A nanobody against the translation inhibitor RaiA

The starting design was a 120-residue nanobody that sat against a helix and a nearby loop of RaiA, the ribosome-associated translation inhibitor of Candidatus Chromulinivorax destructor. No experiment stands behind these structures or binding outcomes; all were computed.

Target sequence: MIIALISYVLFNKGYFMHIKITYRAMDHSATIEKYVRAEVATFEQLFKREEGKPSVEVILQGHTKENHFTVEFVVKSGAYSASARVEGKDVFATIHDATHNITQQIIKQKGKMLDKEHHRPKMQ

Starting nanobody: DVQLVESGGGLVQPGGSLRLSCAASGDFSRIFLMGWYRQAPGKQRELVATIFGNGHTEYADSVKGRFTISRDNAKNTVYLQMNSLRPEDTAVYYCNAESSTGGTGAKSYWGQGTLVTVSS

Structure prediction before any mutation:
């Protein structure tokens, strides 16, 4: 798909992360895409020290009832991975909840790695 | 509904600074971004800066490093700090907000505008 390949290259210009957005059973929206990118931008500091670009896949799924949505994020880097699937009636709030969940997962994984590297005593 | 009121415009010399304010009132609980646009005479309105509910900011290339957008959540007020002003920054500046309406819907709100003139 030549159009998809061109969009893919232009889409990643100027971003730290590789982002793919998929719409299922719902229309494309420039506003939703802009919001997804702004939310994903908050991940950049989480992966600042890693080699290579992390990847983010976002799946936005409409349901037959018009204002019910599923938002799925799948985030992968060399050191970390996280996924979240959130449902809601307002796509913007649902995207935010999903990215918040992803951020909490990555922070938790980073905490576990720091504990292993610094060897902290276990509390009884 | 949301109402937006801009203030802080005026006349300033090149190299000077101004701080614009935009106070939001009404039902602003669903606003997911706010921003500033500007329109010079005879030109199309152009985006200057955006701040999202998560704090992420974006700027037009022409103002990066000179302008800073910020938000005071307690006052529901967005600011545009404009430094190193140039004659080309002369425009009417408009505050914008986008609010979710449920589902995938969004609605734009606009202020009345505040004039910024940069001249010797």
């Amino acid at each position: 798909m030549i159009i998809a390949l061109i969009s893919y290259v232009l889409f990643n210009k100027g971003y730290f992360m590789h982002i793919k957005i998929t719409y299922r059973a719902m229309d494309h929206s420039a506003t939703i895409e802009k919001y997804v990118r702004a939310e994903v931008a908050t991940f950049e500091q989480l992966f600042k020290r890693e080699e290579g670009k992390p990847s983010v896949e976002v799946i936005l799924q409409g349901h037959t009832k018009e204002n019910h949505f599923t938002v799925e994020f799948v985030v992968k880097s060399g050191a970390y991975s996280a996924s979240a699937r959130v449902e809601g009636k307002d796509v913007f709030a649902t995207i935010h909840d999903a990215t918040h969940n992803i951020t909490q997962q990555i922070i938790k994984q980073k905490g576990k790695m720091l504990d292993k590297e610094h060897h902290r005593p276990k509390m009884q | 509904d949301v109402q937006l009121v801009e203030s802080g415009g005026g006349l300033v010399q090149p190299g000077g600074s101004l701080r614009l304010s935009c106070a939001a009132s009404g039902d602003f609980s669903r606003i997911f971004l706010m921003g500033w646009y500007r329109q010079a005479p005879g030109k199309q309105r152009e985006l200057v800066a955006t701040i999202f509910g998560n704090g992420h900011t974006e700027y037009a290339d022409s103002v990066k490093g000179r302008f800073t957008i910020s938000r005071d959540n307690a006052k529901n007020t967005v600011y545009l700090q404009m430094n190193s002003l140039r004659p080309e920054d002369t425009a009417v500046y408009y505050c914008n907000a986008e609010s979710s309406t449920g589902g995938t819907g969004a609605k734009s709100y606009w202020g009345q505008g505040t004039l910024v003139t940069v001249s010797s």

Residues are numbered sequentially along each chain, not by an antibody scheme, and belong to the binder unless marked as the target's.

In CDR1, R30 formed a salt bridge with target D90, and F32 lay against target T31, Y35 and F92. CDR2 followed the helix: F52 covered target K34, Y35 and A38, N54 hydrogen-bonded to target E39 and the backbone of target A38, and H56 rested on target A38 and A41. In CDR3, S100 hydrogen-bonded to target D90, G103 paired backbone to backbone with target K89 and V91, T104 nestled among target I32, F69 and V91, and A106 touched target F92. Each mutant was made from the baseline, the best design so far, and compared with it.

With R30->T/F32->Y/L33->R, the binder was predicted to bind the target far less avidly. No reliable pose emerged, so the cause could only be inferred. Threonine could not keep the salt bridge from R30 to target D90, and arginine at 33 brought a positive charge near target K34. Tyrosine also added a hydroxyl to the ring lying against target Y35 and F92.

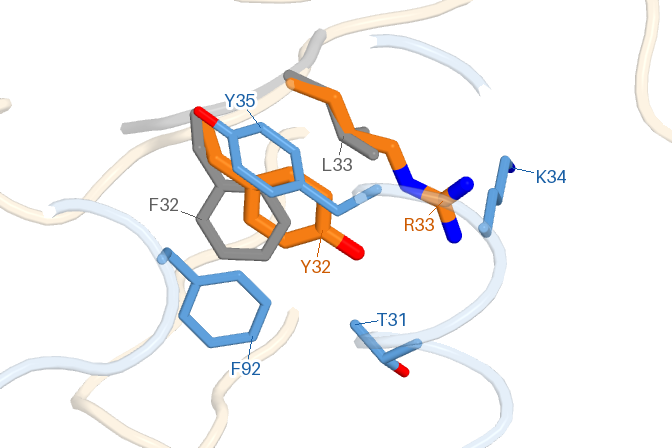
F32->Y/L33->R laid onto the earlier pose near target T31, K34, Y35 and F92, with old side chains gray, new ones orange and target residues blue. Only one of the repeated predictions is pictured each time, with dashes for its possible hydrogen bonds; the description keeps to bonds found in a majority of the models.

Given R30->K/G103->T/T104->E, the mutant was expected to fall far short of the baseline in binding. It could not be placed with confidence. Lysine preserved the charge that had paired with target D90, but a branched residue at 103 may have obstructed backbone pairing, and glutamate at 104 would have been costly to bury among the nonpolar target I32, F69 and V91.

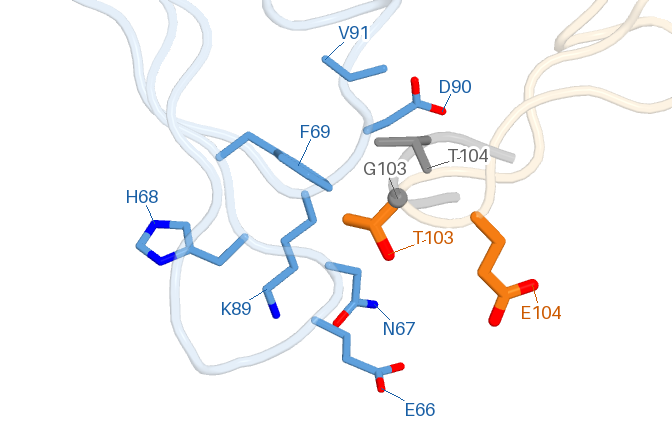
G103->T/T104->E laid onto the earlier pose near target F69, K89, D90 and V91.

Adding F52->Y/S100->N/G103->R made predicted binding far weaker. The complex had no dependable geometry. The small S100 and G103 had allowed CDR3 to hydrogen-bond closely with target K89, D90 and V91, and larger side chains may have prevented that approach. The effect of tyrosine on the helix side could not be separated out.

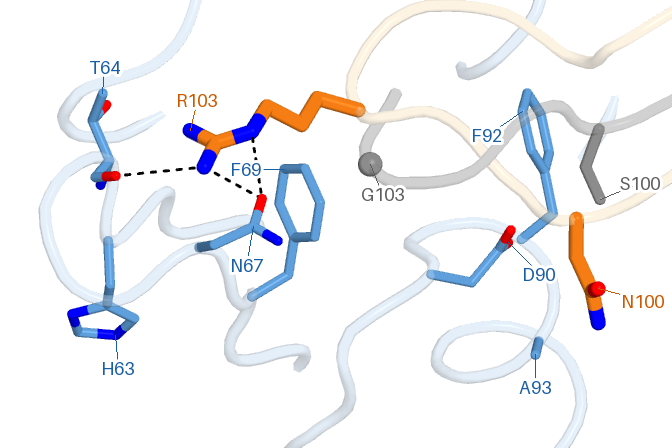
G103->R/S100->N near target N67, F69, D90 and F92.

The F52->Y/G53->N/T101->L mutant was predicted to bind more tightly than the baseline, and all three replacements were carried forward. G53 had made no lasting contact, whereas N53 lay against target Y35 and hydrogen-bonded to it, a natural role for an amide beside a tyrosine. Y52 kept the old ring's contacts with target K34, Y35 and A38, and position 101 still had no steady partner. Elsewhere, E98 gained a salt bridge with target K34. The new polar contacts plausibly explained the gain, although no replacement was tested alone.

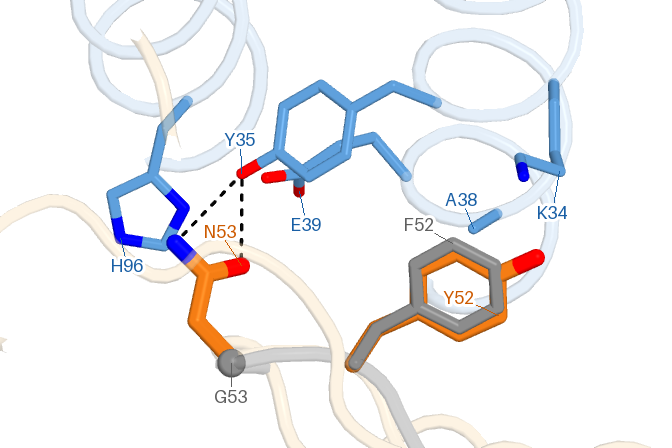
F52->Y/G53->N beside target K34, Y35, A38 and E39.

Basically, Y52->W/S100->T/G102->R pushed predicted binding steeply downward. The pose shifted, and tryptophan kept only target A38 from the patch that tyrosine had covered. T100 touched target Y35 and F92 but lacked serine's hydrogen bond to target D90, which R102 merely grazed. N53 also lost hold of target Y35, so the damage appeared to span both CDR2 and CDR3.

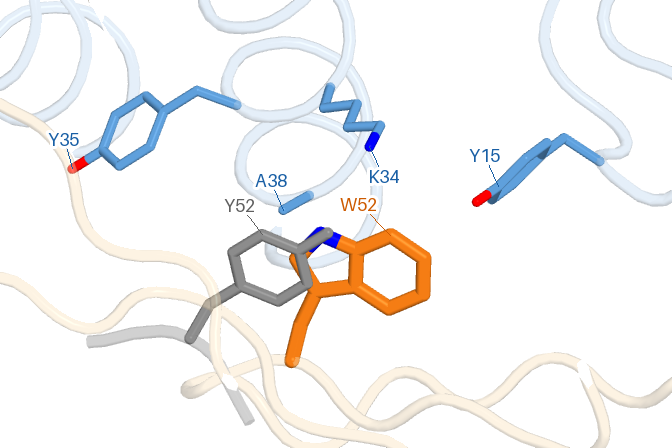
Y52->W near target Y15, K34, Y35 and A38.

With F28->I/F32->L/S99->K, the binder was expected to bind more avidly, and this mutant became the baseline. Leucine kept the nonpolar contacts with target Y35 and F92 but gave up target T31, which now hydrogen-bonded to E98. The smaller side chain may have made room for that bond. N54 lost its hydrogen bond to target E39. Positions 28 and 99 had no steady target contact before or after, leaving any contribution from them unexplained.

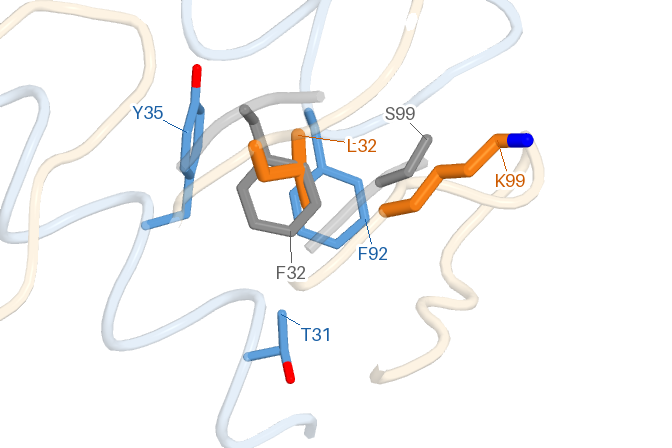
F32->L/S99->K with target T31, Y35 and F92.

Given Y52->M/N53->F/S100->Y, the mutant was expected to bind far less well than the baseline. No trustworthy pose was found. Phenylalanine could not supply the hydrogen bond from N53 to target Y35, and tyrosine was probably too long to reproduce serine's bond to target D90. Methionine also removed the ring that had rested on target A38.

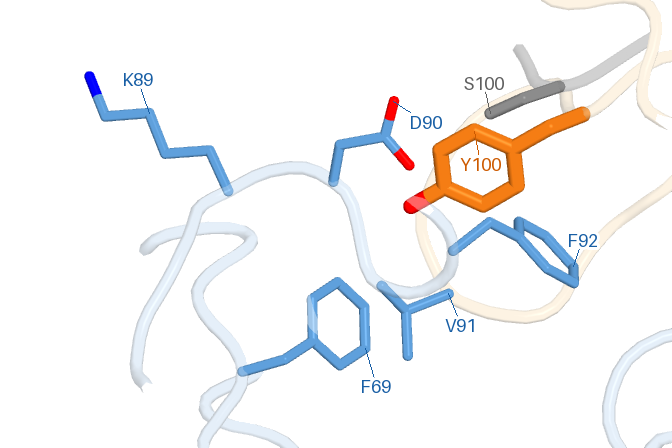
S100->Y near target K89, D90, V91 and F92.

Adding L32->F/Y52->F/T104->F made computed binding weaker. The restored phenylalanines at 32 and 52 made their original contacts, and N54 regained its bond to target E39 while E98 lost its bond to target T31. F104 touched target F69 and V91 but no longer target I32, suggesting that a ring fitted this recess less well than threonine.

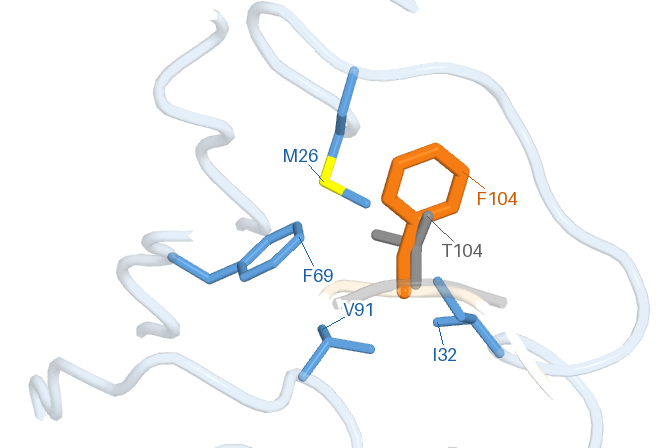
T104->F among target M26, I32, F69 and V91.

The L33->F/S100->K/G103->S mutant was predicted to bind less tightly than the baseline. F33 reached target T31 as well as K34, and K100 exchanged serine's hydrogen bond for a salt bridge with target D90. However, S103 lost the backbone bond to target K89 while touching target F69, and E98 lost its bonds to target T31 and K34. The new contacts apparently did not repay those losses.

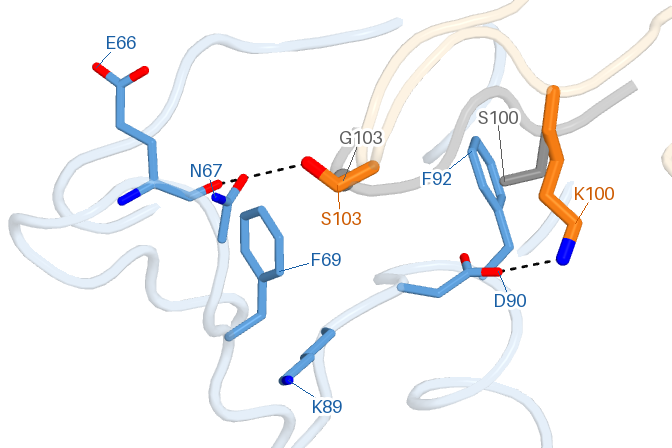
G103->S/S100->K near target F69, K89, D90 and F92.

Basically, N53->L/G103->V/A106->S drove modelled binding sharply downward. The binder's placement became uncertain. Leucine resembled asparagine in size but could not hydrogen-bond to target Y35, and valine probably crowded the backbone pairing with target K89 and V91. Serine added polarity where alanine had met target T31 and F92.

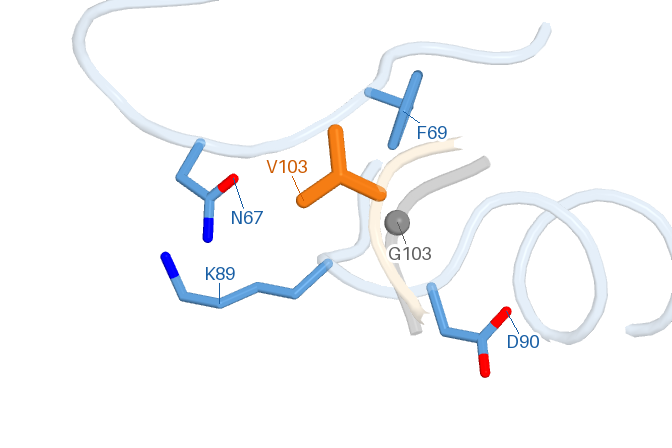
G103->V near target N67, F69, K89 and D90.

With N53->S/S100->D/T104->D, the binder was predicted to hold the target far less avidly. Without a credible pose, only chemistry offered reasons. D100 would have faced the like charge of target D90, D104 would have put a carboxylate in threonine's nonpolar recess, and S53 may have been too short to reach target Y35.

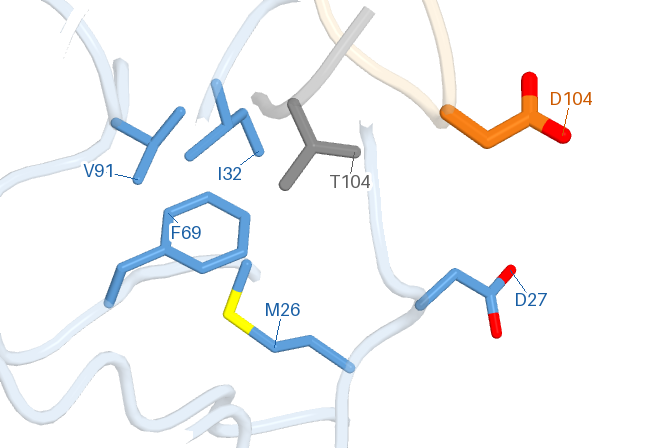
T104->D laid onto the earlier pose among target M26, D27, I32, F69 and V91.

Given L32->W/S100->F/G105->A, the mutant was expected to fall far below the baseline in binding. W32 lay on target K34 and Y35, abandoning leucine's contact with target F92. F100 met target Y35 and F92 but could not hydrogen-bond to target D90, and A105, like glycine, only brushed target F92. R30 recovered a salt bridge with target D90 that had lapsed in the baseline, yet N53 lost target Y35, perhaps displaced by the large rings.

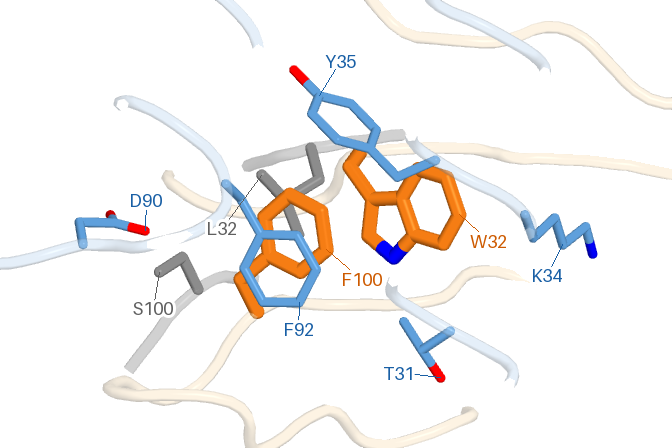
L32->W/S100->F with target K34, Y35, D90 and F92.

Adding G103->A/T104->V/A106->S made predicted binding weaker. Valine, close to threonine in shape, kept target I32, F69 and V91. A103 touched target F69 and stayed paired with target V91 but lost target K89, just as serine had, suggesting that even a methyl group disturbed this spot. S106 only skimmed target T31 and F92, where alanine had sat snugly.

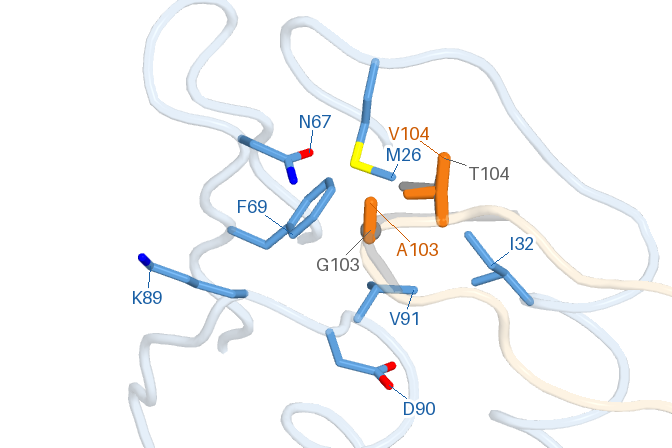
T104->V/G103->A near target I32, F69, K89 and V91.

The L32->F/N53->G/T104->I mutant was computed to bind far less tightly than the baseline. Isoleucine preserved threonine's contacts, but glycine gave up N53's hold on target Y35. F32 again touched target T31, and E98 lost its bonds to target T31 and K34, although N54 regained its bond to target E39. The losses pointed toward the reversions at 32 and 53, without clearing isoleucine.

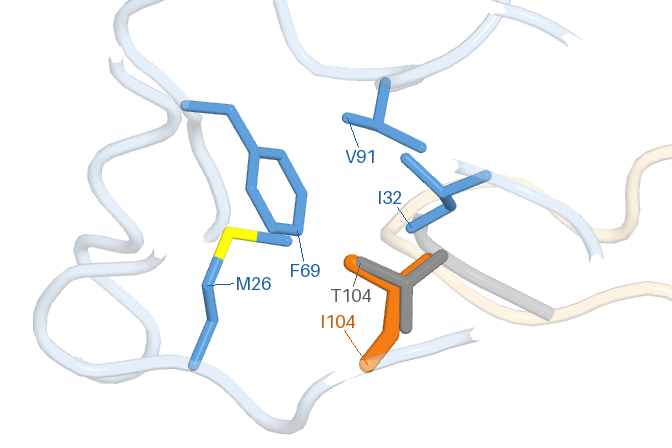
T104->I among target M26, I32, F69 and V91.

Basically, L32->A/S100->Y/G105->K sent expected binding a long way downward. The binder moved on the target. Alanine reached target F92 but fell short of target Y35, and Y100 kept target F92 without the bond to target D90. K105 found no steady partner where glycine had grazed target F92, and A106 slipped off that ring, possibly pushed away by the added bulk in CDR3.

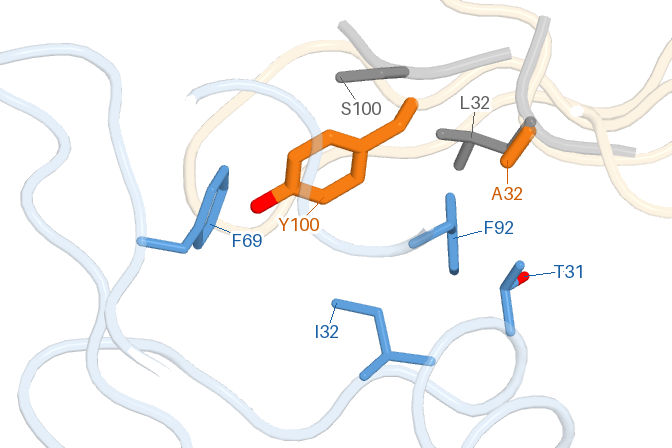
S100->Y/L32->A near target T31, I32, F69 and F92, with the old binder laid onto the new pose.

With L32->W/G102->Y/G105->L, the binder was modelled as binding far less avidly. Y102 gained a hydrogen bond to target K89, and R30 paired with target D90. But W32 left target F92 for target T31 and K34, and L105 scarcely met the target. N53 no longer lay snugly on target Y35, E98 lost its bond to target T31, and A106 lost target F92. Removing the glycines may also have strained the loop.

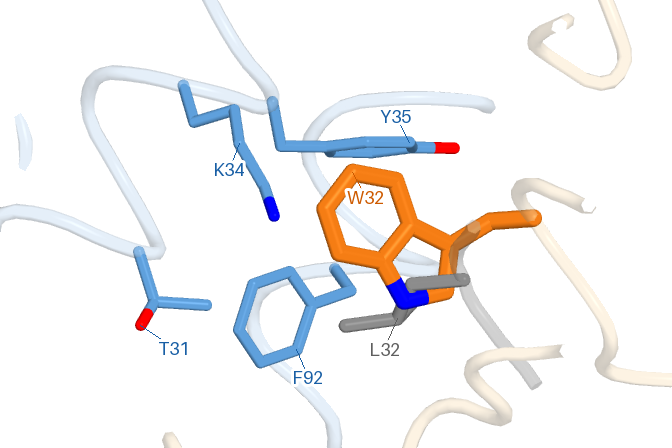
L32->W beside target T31, K34, Y35 and F92.

Given Y52->A/N54->D/E58->D, the mutant was expected to trail far behind the baseline in binding. It yielded no convincing pose. Alanine removed the ring on target A38, aspartate at 54 brought a negative charge beside target E39, and the shorter acid at 58 may have missed the hydrogen bond that E58 had made to target Y15.

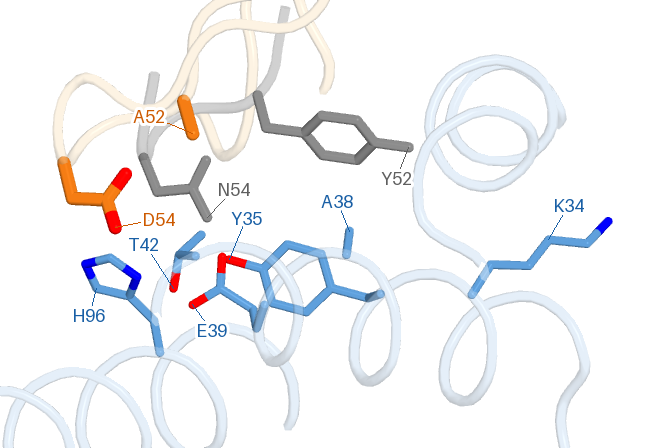
N54->D/Y52->A near target Y35, A38, E39 and T42.

Adding L32->V/N53->Q/S100->L made computed binding far weaker. V32 and Q53 both touched target F92, but neither held target Y35. L100 rested on target T31 and F92 without bonding to target D90, and G103 lost its backbone pairing altogether. Gains elsewhere, including the R30 salt bridge with target D90, apparently could not compensate.

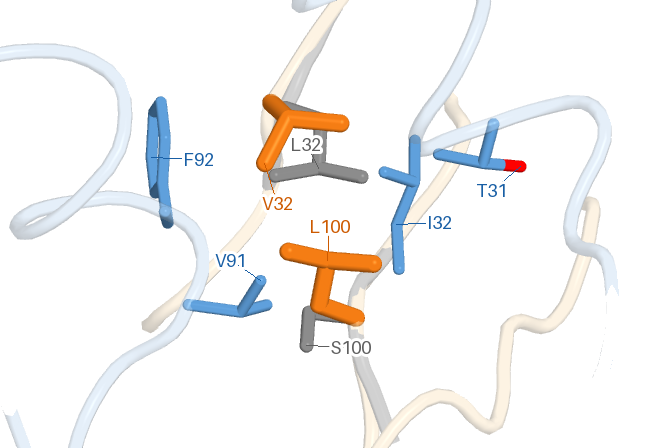
S100->L/L32->V near target T31, I32, V91 and F92, with the old binder laid onto the new pose.

The best design overall combined F52->Y/G53->N/T101->L with F28->I/F32->L/S99->K. It had a confidently modelled interface and was predicted to bind far better than the start.

Final nanobody: DVQLVESGGGLVQPGGSLRLSCAASGDISRILLMGWYRQAPGKQRELVATIYNNGHTEYADSVKGRFTISRDNAKNTVYLQMNSLRPEDTAVYYCNAEKSLGGTGAKSYWGQGTLVTVSS

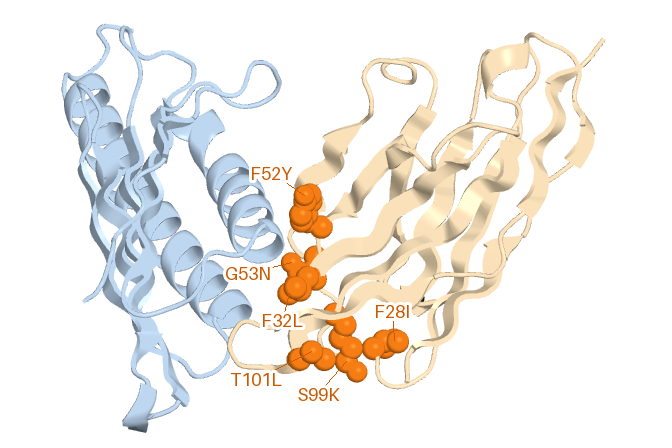
The whole final complex, with the target pale blue, the binder pale orange and side chains that differ from the start as orange spheres.

Along the target helix, the predictions favored moderate bulk and well-placed polar groups: leucine at 32 against target Y35 and F92, tyrosine at 52 over target A38, asparagine at 53 bonded to target Y35, a neutral asparagine at 54 beside target E39, and E98 free to reach target T31 and K34. Further along CDR3, they favored small residues: serine at 100 for target D90, glycine at 103 for backbone pairing with target K89 and V91, threonine at 104 for the nonpolar recess, and alanine at 106 against target F92.

Because replacements always came in groups, these preferences remained inferences. On that footing, the predictions argued against tryptophan at 32 or 52, acids at 54, 100 or 104, any side chain at 103, added bulk at 102 or 105, and trading the hydrogen bonds of N53 or S100 for extra nonpolar contact.